The target is the bacterial guanyl-specific ribonuclease Sa: MAPSASSTKPAAADGTCDLSGLPPEADKTVELIQAGGPFPYPRNDGVVFGNYEGRLPKHERGYYHEYTVPTPGSKHRGKRRIVTGGAPQNDPPEYYYTGDHYESFCLIGGM

The starting design is a 90-residue minibinder: MSKKEKNKKFRKELMKLLIELMPVAKKMGLTTLYKQIKKMYEFLKEHPNKVDKLIGSFNDLFYYVDDKYGEKDPKAKELAKRHSKIYEKQ

Predicted complex (target, then binder):
Amino acid sequence: MAPSASSTKPAAADGTCDLSGLPPEADKTVELIQAGGPFPYPRNDGVVFGNYEGRLPKHERGYYHEYTVPTPGSKHRGKRRIVTGGAPQNDPPEYYYTGDHYESFCLIGGM
Amino acid sequence: MSKKEKNKKFRKELMKLLIELMPVAKKMGLTTLYKQIKKMYEFLKEHPNKVDKLIGSFNDLFYYVDDKYGEKDPKAKELAKRHSKIYEKQ
Repeated sequence: MAPSASSTKPAAADGTCDLSGLPPEADKTVELIQAGGPFPYPRNDGVVFGNYEGRLPKHERGYYHEYTVPTPGSKHRGKRRIVTGGAPQNDPPEYYYTGDHYESFCLIGGM
Repeated sequence: MSKKEKNKKFRKELMKLLIELMPVAKKMGLTTLYKQIKKMYEFLKEHPNKVDKLIGSFNDLFYYVDDKYGEKDPKAKELAKRHSKIYEKQ
């Protein structure tokens, strides 16, 4: 009955999160990243993420790529994303999750 | 069209888009985004022959603007559409 009953929201402090605490669609998105697709939104998924608002550590262009985490029942792509950091793109060292359209990120642990 | 003529046209159109995007970012209080837009604009101003070095960065910028702000701000949506149209006319 605590306000934190929302099981899909990452920590507000931009810490780490476990994949098991994220929406189950995040698991599927990770699978697709590692398989190299095919992605549900091929025009959007896999594009370079520019980090233009500076919420992730600074890196050169091409370090970050973003992927849609689908929101069930939504007619649009929603606000959920995974952003990968580093190479190779299909087995990167870093996976970040945002559930709020890039306003905050958590680093997915145990990857 | 020669590479030089293509770059000049691209530079002109891209600089216009950046000039119009700056006040959008400013009114929304997006200080980091505003600074990055201004940096891209100043680079094109100072290096008119190097627009091709920024094509990818422009794609990333306007994709991000459309995705995050296009449903929130009519000018942001307009600018993203105009940017996309530059490439469709090739």

The site is mostly loops. On the target, Val47, Val48, Phe49, Tyr52, His101 and Tyr102 offer nonpolar and aromatic surface among charged residues such as Glu53, Arg61, Arg77, Arg81 and Glu103. The binder meets them with helices 2 and 3. All structures and outcomes here, whether gains, losses or ties, are computational predictions, not measured results. Each variant is compared with the parent, meaning the best design up to that point.

Swapping binder Gln36 to Val, in helix 2, ranks far worse. The parent's glutamine rests against target Tyr52, while the variant cannot be placed reliably on the target. Valine is shorter, has no amide and branches close to the backbone, which suits helices poorly. Any of these could be responsible.

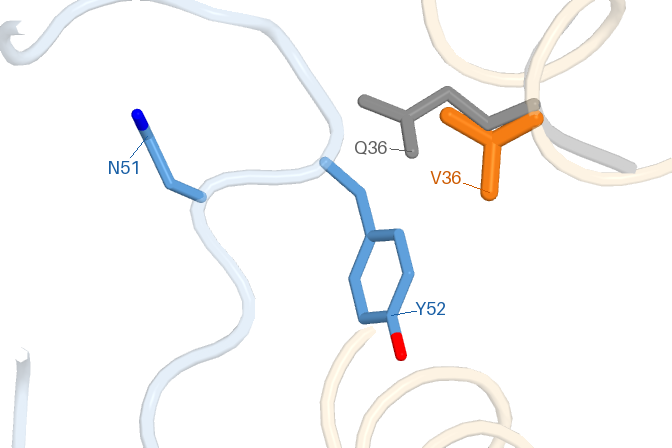
Gln36 to Val is laid onto the parent's pose, with the old side chain in gray, the new one in orange and target Asn51 and Tyr52 in blue. These views use one predicted model apiece and draw its polar contacts as dashes; the description keeps to bonds found in a majority of the models.

Binder Asp67 to Glu, in helix 3, is strongly disfavored by the calculation. The aspartate forms salt bridges with target Arg77 and Arg81 and hydrogen bonds with target His101 and Tyr102. Glutamate keeps the charge yet yields no convincing complex, suggesting that one extra methylene puts the carboxylate out of register with these partners.

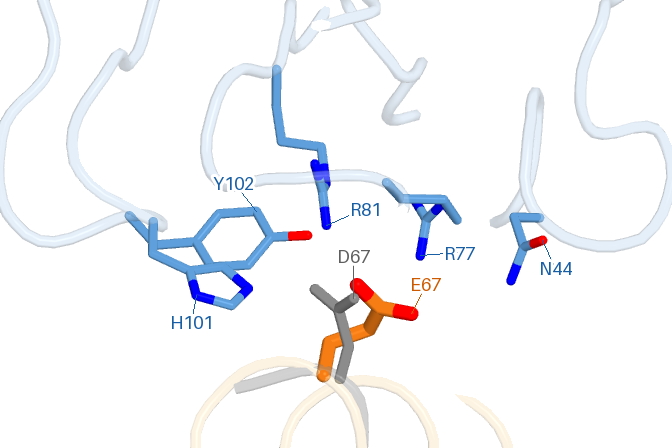
Asp67 to Glu is overlaid on the parent's pose among target Asn44, Arg77, Arg81, His101 and Tyr102.

With binder Asp60 to Met, computed binding goes down sharply. This helix 3 aspartate lies against target Val48 and Tyr52 and pairs with target Arg61. Methionine could supply packing but not the salt bridge, which may be why the variant's placement is uncertain.

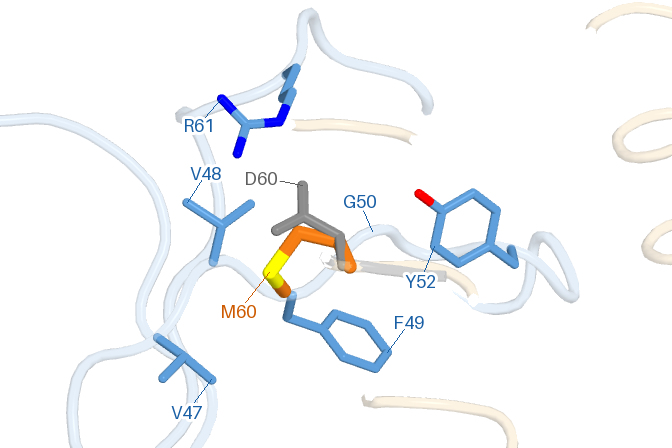
Asp60 to Met is shown on the parent's pose, with target Val47 through Gly50, Tyr52 and Arg61.

Binder Glu5 to Lys, in helix 1, is predicted to bind far worse. Glu5 has no persistent partner on the target, yet the variant lacks a dependable binding mode. The contacts do not explain this, though the charge reversal might affect the binder's own helices or its overall electrostatics.

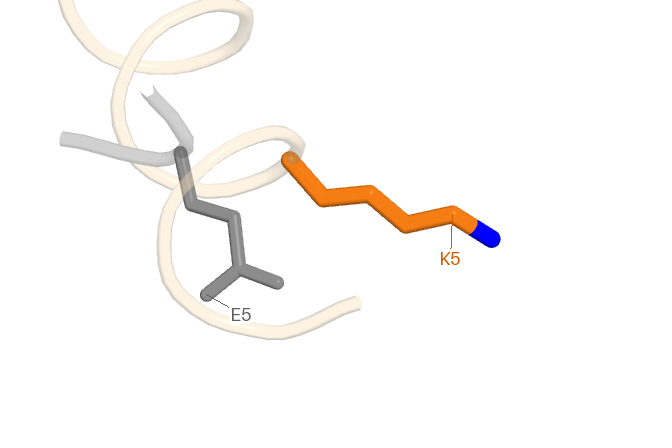
Glu5 to Lys is laid onto the parent's pose, with no target residue near enough to draw.

The calculation heavily disfavors binder Leu33 to Gln. From helix 2, the leucine presses on target Tyr52. The variant gives no trustworthy complex to inspect, but a polar amide is plausibly a poor substitute for hydrocarbon beside that aromatic residue.

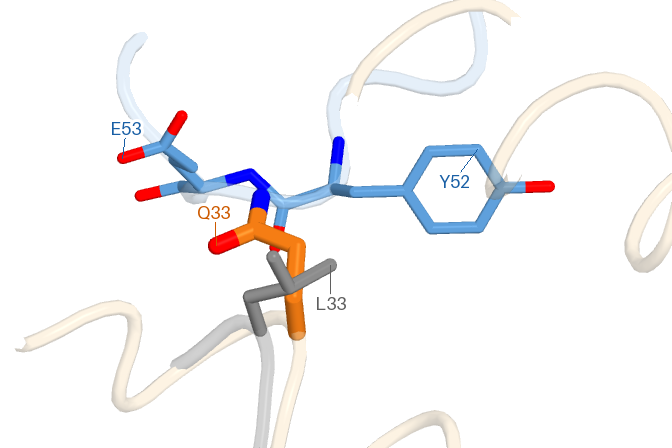
Leu33 to Gln is superimposed on the parent's pose beside target Tyr52 and Glu53.

Changing binder Asp60 to Asn is predicted to destabilize the complex greatly, and no clear bound arrangement emerges. Asparagine has nearly the shape of aspartate but is neutral. Together with the methionine result, this points to the charge pairing with target Arg61 as the important feature.

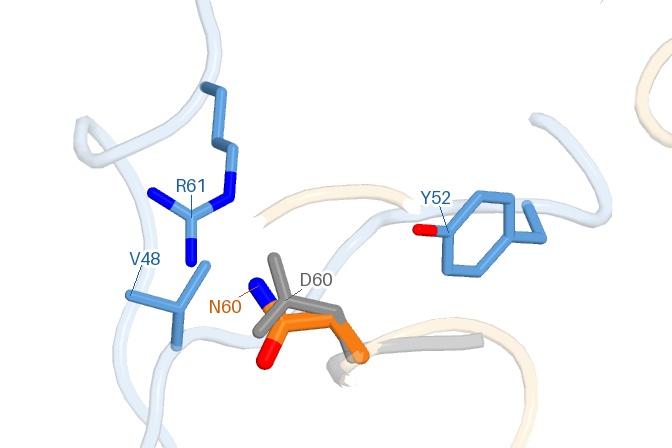
Asp60 to Asn appears on the parent's pose with target Val48, Tyr52 and Arg61.

Binder Leu33 to Trp ranks far below the parent. Tryptophan is largely hydrophobic, like the leucine that touches target Tyr52, but the model cannot settle on a position for this binder. Its large, rigid ring system may not fit the space that leucine fills.

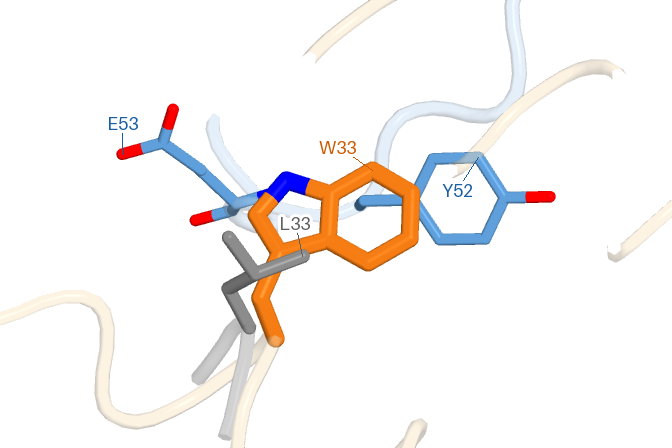
Leu33 to Trp is laid onto the parent's pose next to target Tyr52 and Glu53.

Binder Tyr63 to Arg, in helix 3, ranks better and becomes the parent. The tyrosine hydrogen-bonds to target Asn44 and Arg77 and leans on target Asn44 and Val47. Arginine keeps only the Val47 contact, and binder Asp60 also stops packing against target Tyr52. These losses do not account for the gain, but they suggest that the tyrosine's hydrogen bonds are dispensable.

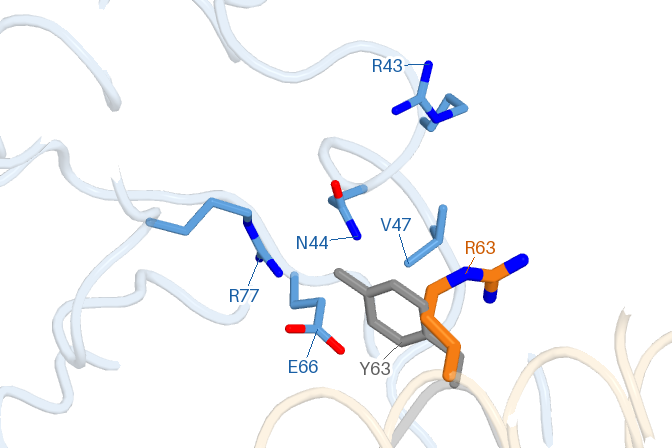
Tyr63 to Arg is shown with target Arg43, Asn44, Val47, Glu66 and Arg77.

Computed binding falls steeply with binder Asp67 to Ala, and the variant has no well-defined position on the target. A methyl group can neither pair with target Arg77 and Arg81 nor hydrogen-bond to target His101 and Tyr102. Any relief of repulsion from nearby target Glu66 appears too small to compensate.

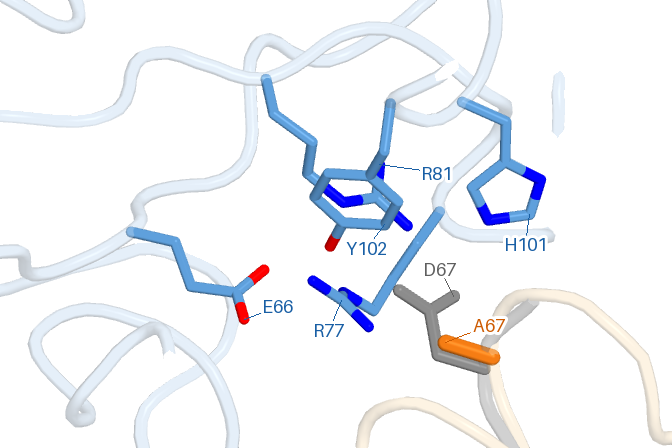
Asp67 to Ala is overlaid on the parent's pose with target Glu66, Arg77, Arg81, His101 and Tyr102.

The swap of binder Asp60 to Tyr is predicted to bind much worse. In this parent the aspartate touches target Val48 and bridges to target Arg61; with tyrosine, the binder's placement is unreliable. Bulk may contribute, but the feature shared with methionine and asparagine is the missing negative charge.

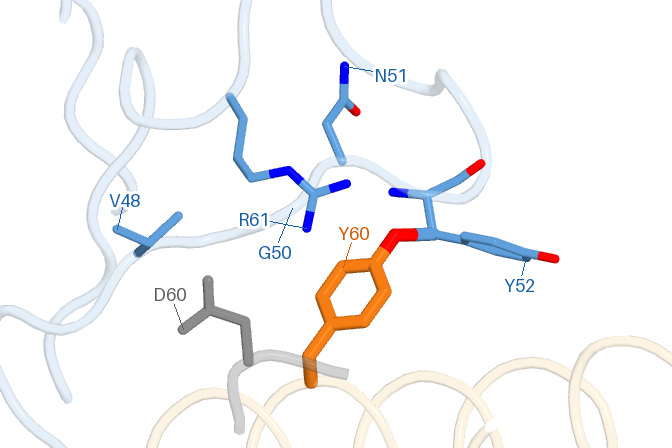
Asp60 to Tyr is shown among target Val48, Gly50, Asn51, Tyr52 and Arg61.

Binder Phe58 to Ser, in helix 3, is favored by the calculation and is carried forward with Arg63. Neither side chain at position 58 holds a lasting contact with the target. Elsewhere, binder Arg63 trades its packing against target Val47 for a hydrogen bond to the backbone of target Arg43. The benefit seems indirect, perhaps a change in how helix 3 sits.

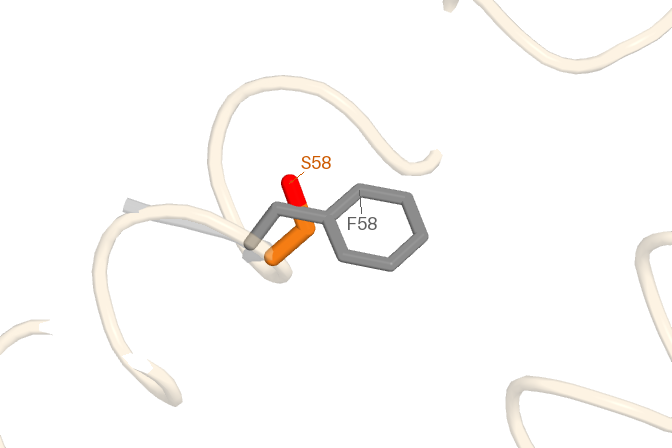
Phe58 to Ser is shown with no target residue in drawing range.

Binder Leu61 to Asp sends computed binding far down. This helix 3 leucine lies against target Tyr52 and hydrogen-bonds to it through its own backbone. No credible complex is found with aspartate, probably because it puts a charge where nonpolar surface covers the tyrosine.

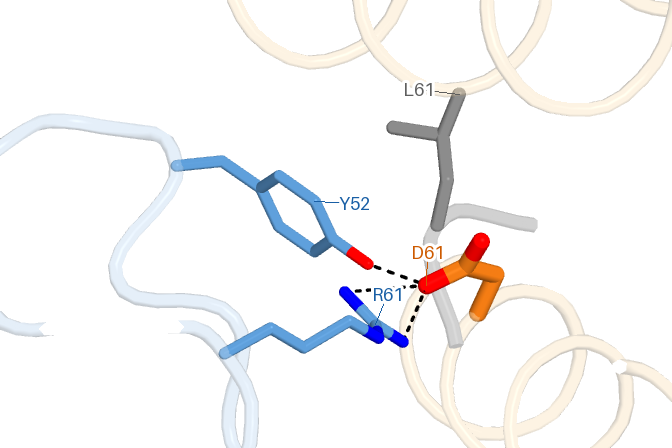
Leu61 to Asp is shown beside target Tyr52 and Arg61.

Binder Gly56 to Asp, also in helix 3, ranks about level with the parent and is not kept. Both residues only graze target Arg61, so the added carboxylate gains no salt bridge. Binder Gln36 picks up a hydrogen bond to the backbone of target Tyr52, while the backbone of binder Ser57 loses its bond to that residue. The two changes may offset each other.

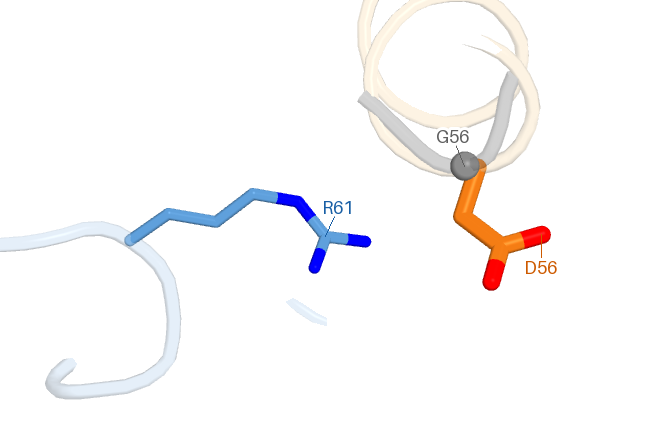
Gly56 to Asp is shown near target Arg61.

Swapping binder Arg63 to Ala is predicted to destabilize the complex. Alanine gives up the hydrogen bond to the backbone of target Arg43 and finds no regular partner. Binder Ser57 also loses its bond to target Tyr52, although binder Thr32 now touches that tyrosine. Reach probably helps at position 63, but the comparison with Tyr63 suggests that size is not the whole explanation.

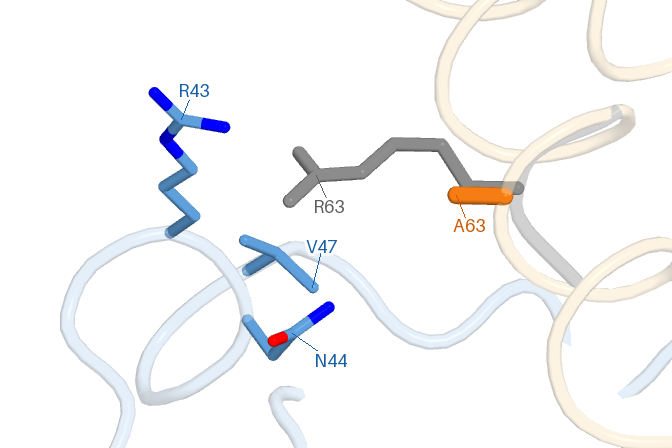
Arg63 to Ala is shown with target Arg43, Asn44 and Val47.

With binder Gln36 to Asn, computed binding goes up, and the swap joins Ser58 and Arg63 in the parent. Asparagine still rests against target Tyr52 and adds a hydrogen bond to its backbone. Around the same tyrosine, binder Met40 gains packing, binder Tyr64 loses it and binder Leu61 loses its backbone hydrogen bond. Binder Lys39 also comes near the like-charged target Lys58. The shorter amide seems better placed to bond to the loop, something the valine side chain could not do.

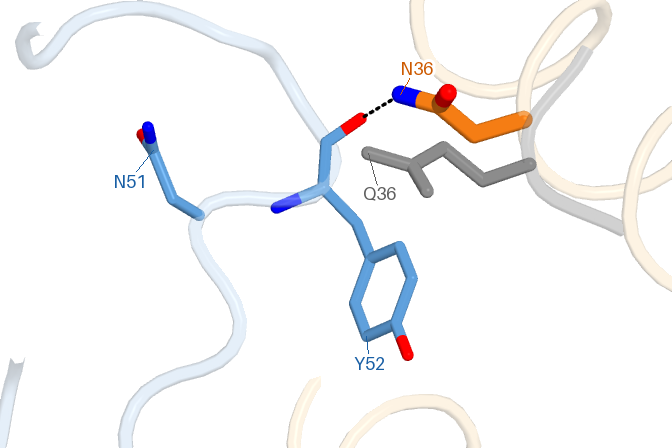
Gln36 to Asn is shown beside target Asn51 and Tyr52.

Binder Tyr69 to Leu, in helix 3, ranks far worse. The tyrosine both lies against target Glu53 and hydrogen-bonds to it, whereas leucine makes no consistent target contact. Binder Lys68 also slips off target His101, while binder Asp67 gains packing with target Tyr102. The likely cost is the loss of a hydroxyl held far enough out to reach Glu53.

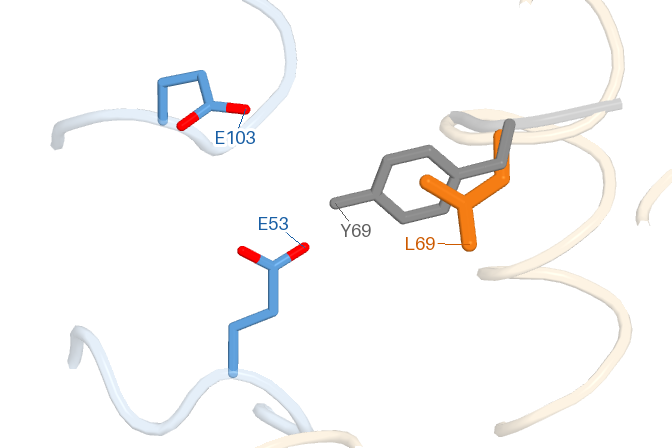
Tyr69 to Leu is shown with target Glu53 and Glu103.

The calculation disfavors binder Leu61 to Val. Valine keeps the contact with target Tyr52, but its neighbors rearrange: binder Met40 leaves that tyrosine, binder Asp60 touches it again, and binder Leu33 forms a backbone-to-backbone hydrogen bond with it. Valine's shorter reach or weaker helix preference may outweigh those additions.

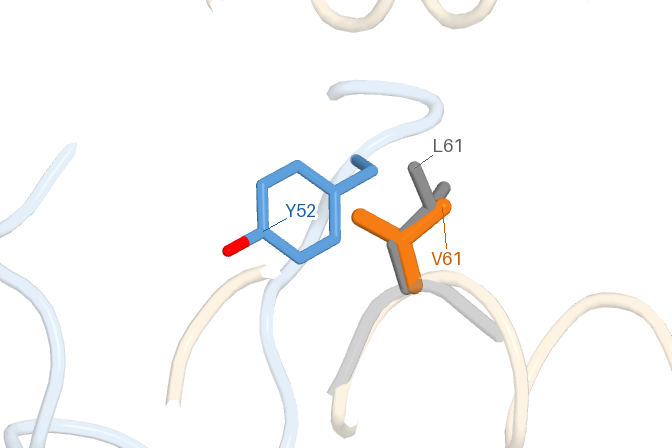
Leu61 to Val is shown against target Tyr52.

Binder Leu33 to Tyr is predicted to bind far worse. The new ring touches target Glu53 as well as Tyr52, and binder Leu61 and Tyr64 recover their earlier interactions with Tyr52. However, binder Met40 no longer packs against Tyr52, nor binder Tyr69 against Glu53. As with tryptophan, bulk may be the problem, here by displacing useful neighbors.

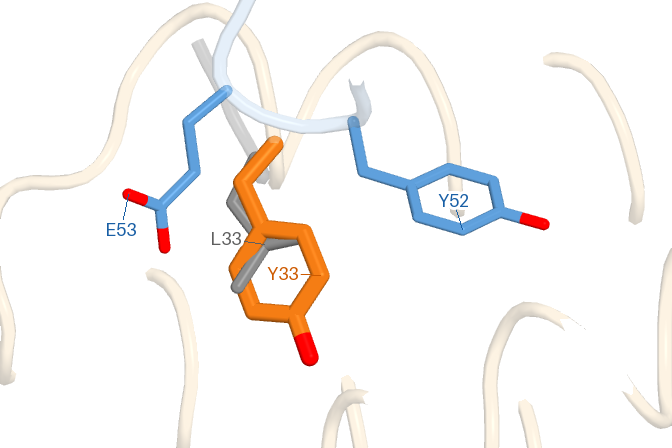
Leu33 to Tyr is shown next to target Tyr52 and Glu53.

The best design overall combines Gln36 to Asn, Phe58 to Ser and Tyr63 to Arg. It ranks far better than the start, and its interface is predicted with confidence.

Its sequence is: MSKKEKNKKFRKELMKLLIELMPVAKKMGLTTLYKNIKKMYEFLKEHPNKVDKLIGSSNDLFRYVDDKYGEKDPKAKELAKRHSKIYEKQ

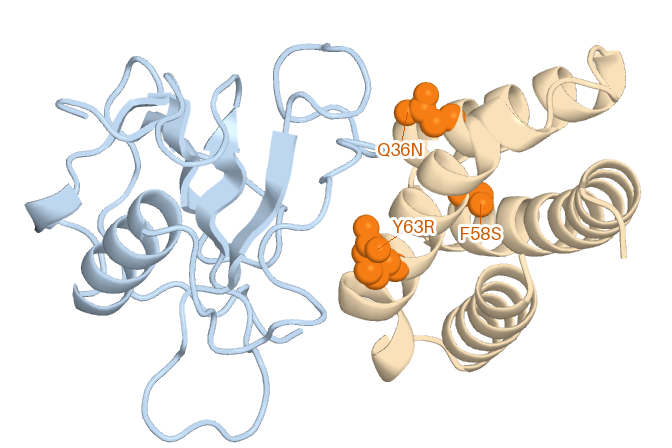
The whole final complex is shown with the target in pale blue, the binder in pale orange and the side chains that differ from the start as orange spheres.

The predictions favor a binder that surrounds target Tyr52 with well-fitted side chains of moderate size. That means leucine at binder positions 33 and 61, and asparagine at 36 to hydrogen-bond to the loop backbone, with binder Met40 and the Ser57 backbone completing the enclosure. They also favor aspartate at binder position 60, facing target Arg61, and at 67, facing target Arg77, Arg81, His101 and Tyr102. Charge appears to matter at both, and length too at 67.

Against target Glu53, tyrosine is preferred at binder position 69. Binder Tyr64 and Lys68 also engage that glutamate, though no variant tests them. Arginine ranks best of the residues tried at binder position 63, but its partners vary between models; in the final complex it touches target Val47 and hydrogen-bonds to the backbone of target Val48. Serine is favored over phenylalanine at binder position 58 without a direct contact to explain it.

By these predictions, the binder swaps to avoid are those that neutralize either aspartate, lengthen Asp67, put a polar or bulky aromatic residue at 33, or place valine at 36 or 61. The same goes for aspartate at 61, alanine at 63, leucine at 69 and, for reasons the interface does not reveal, lysine at 5.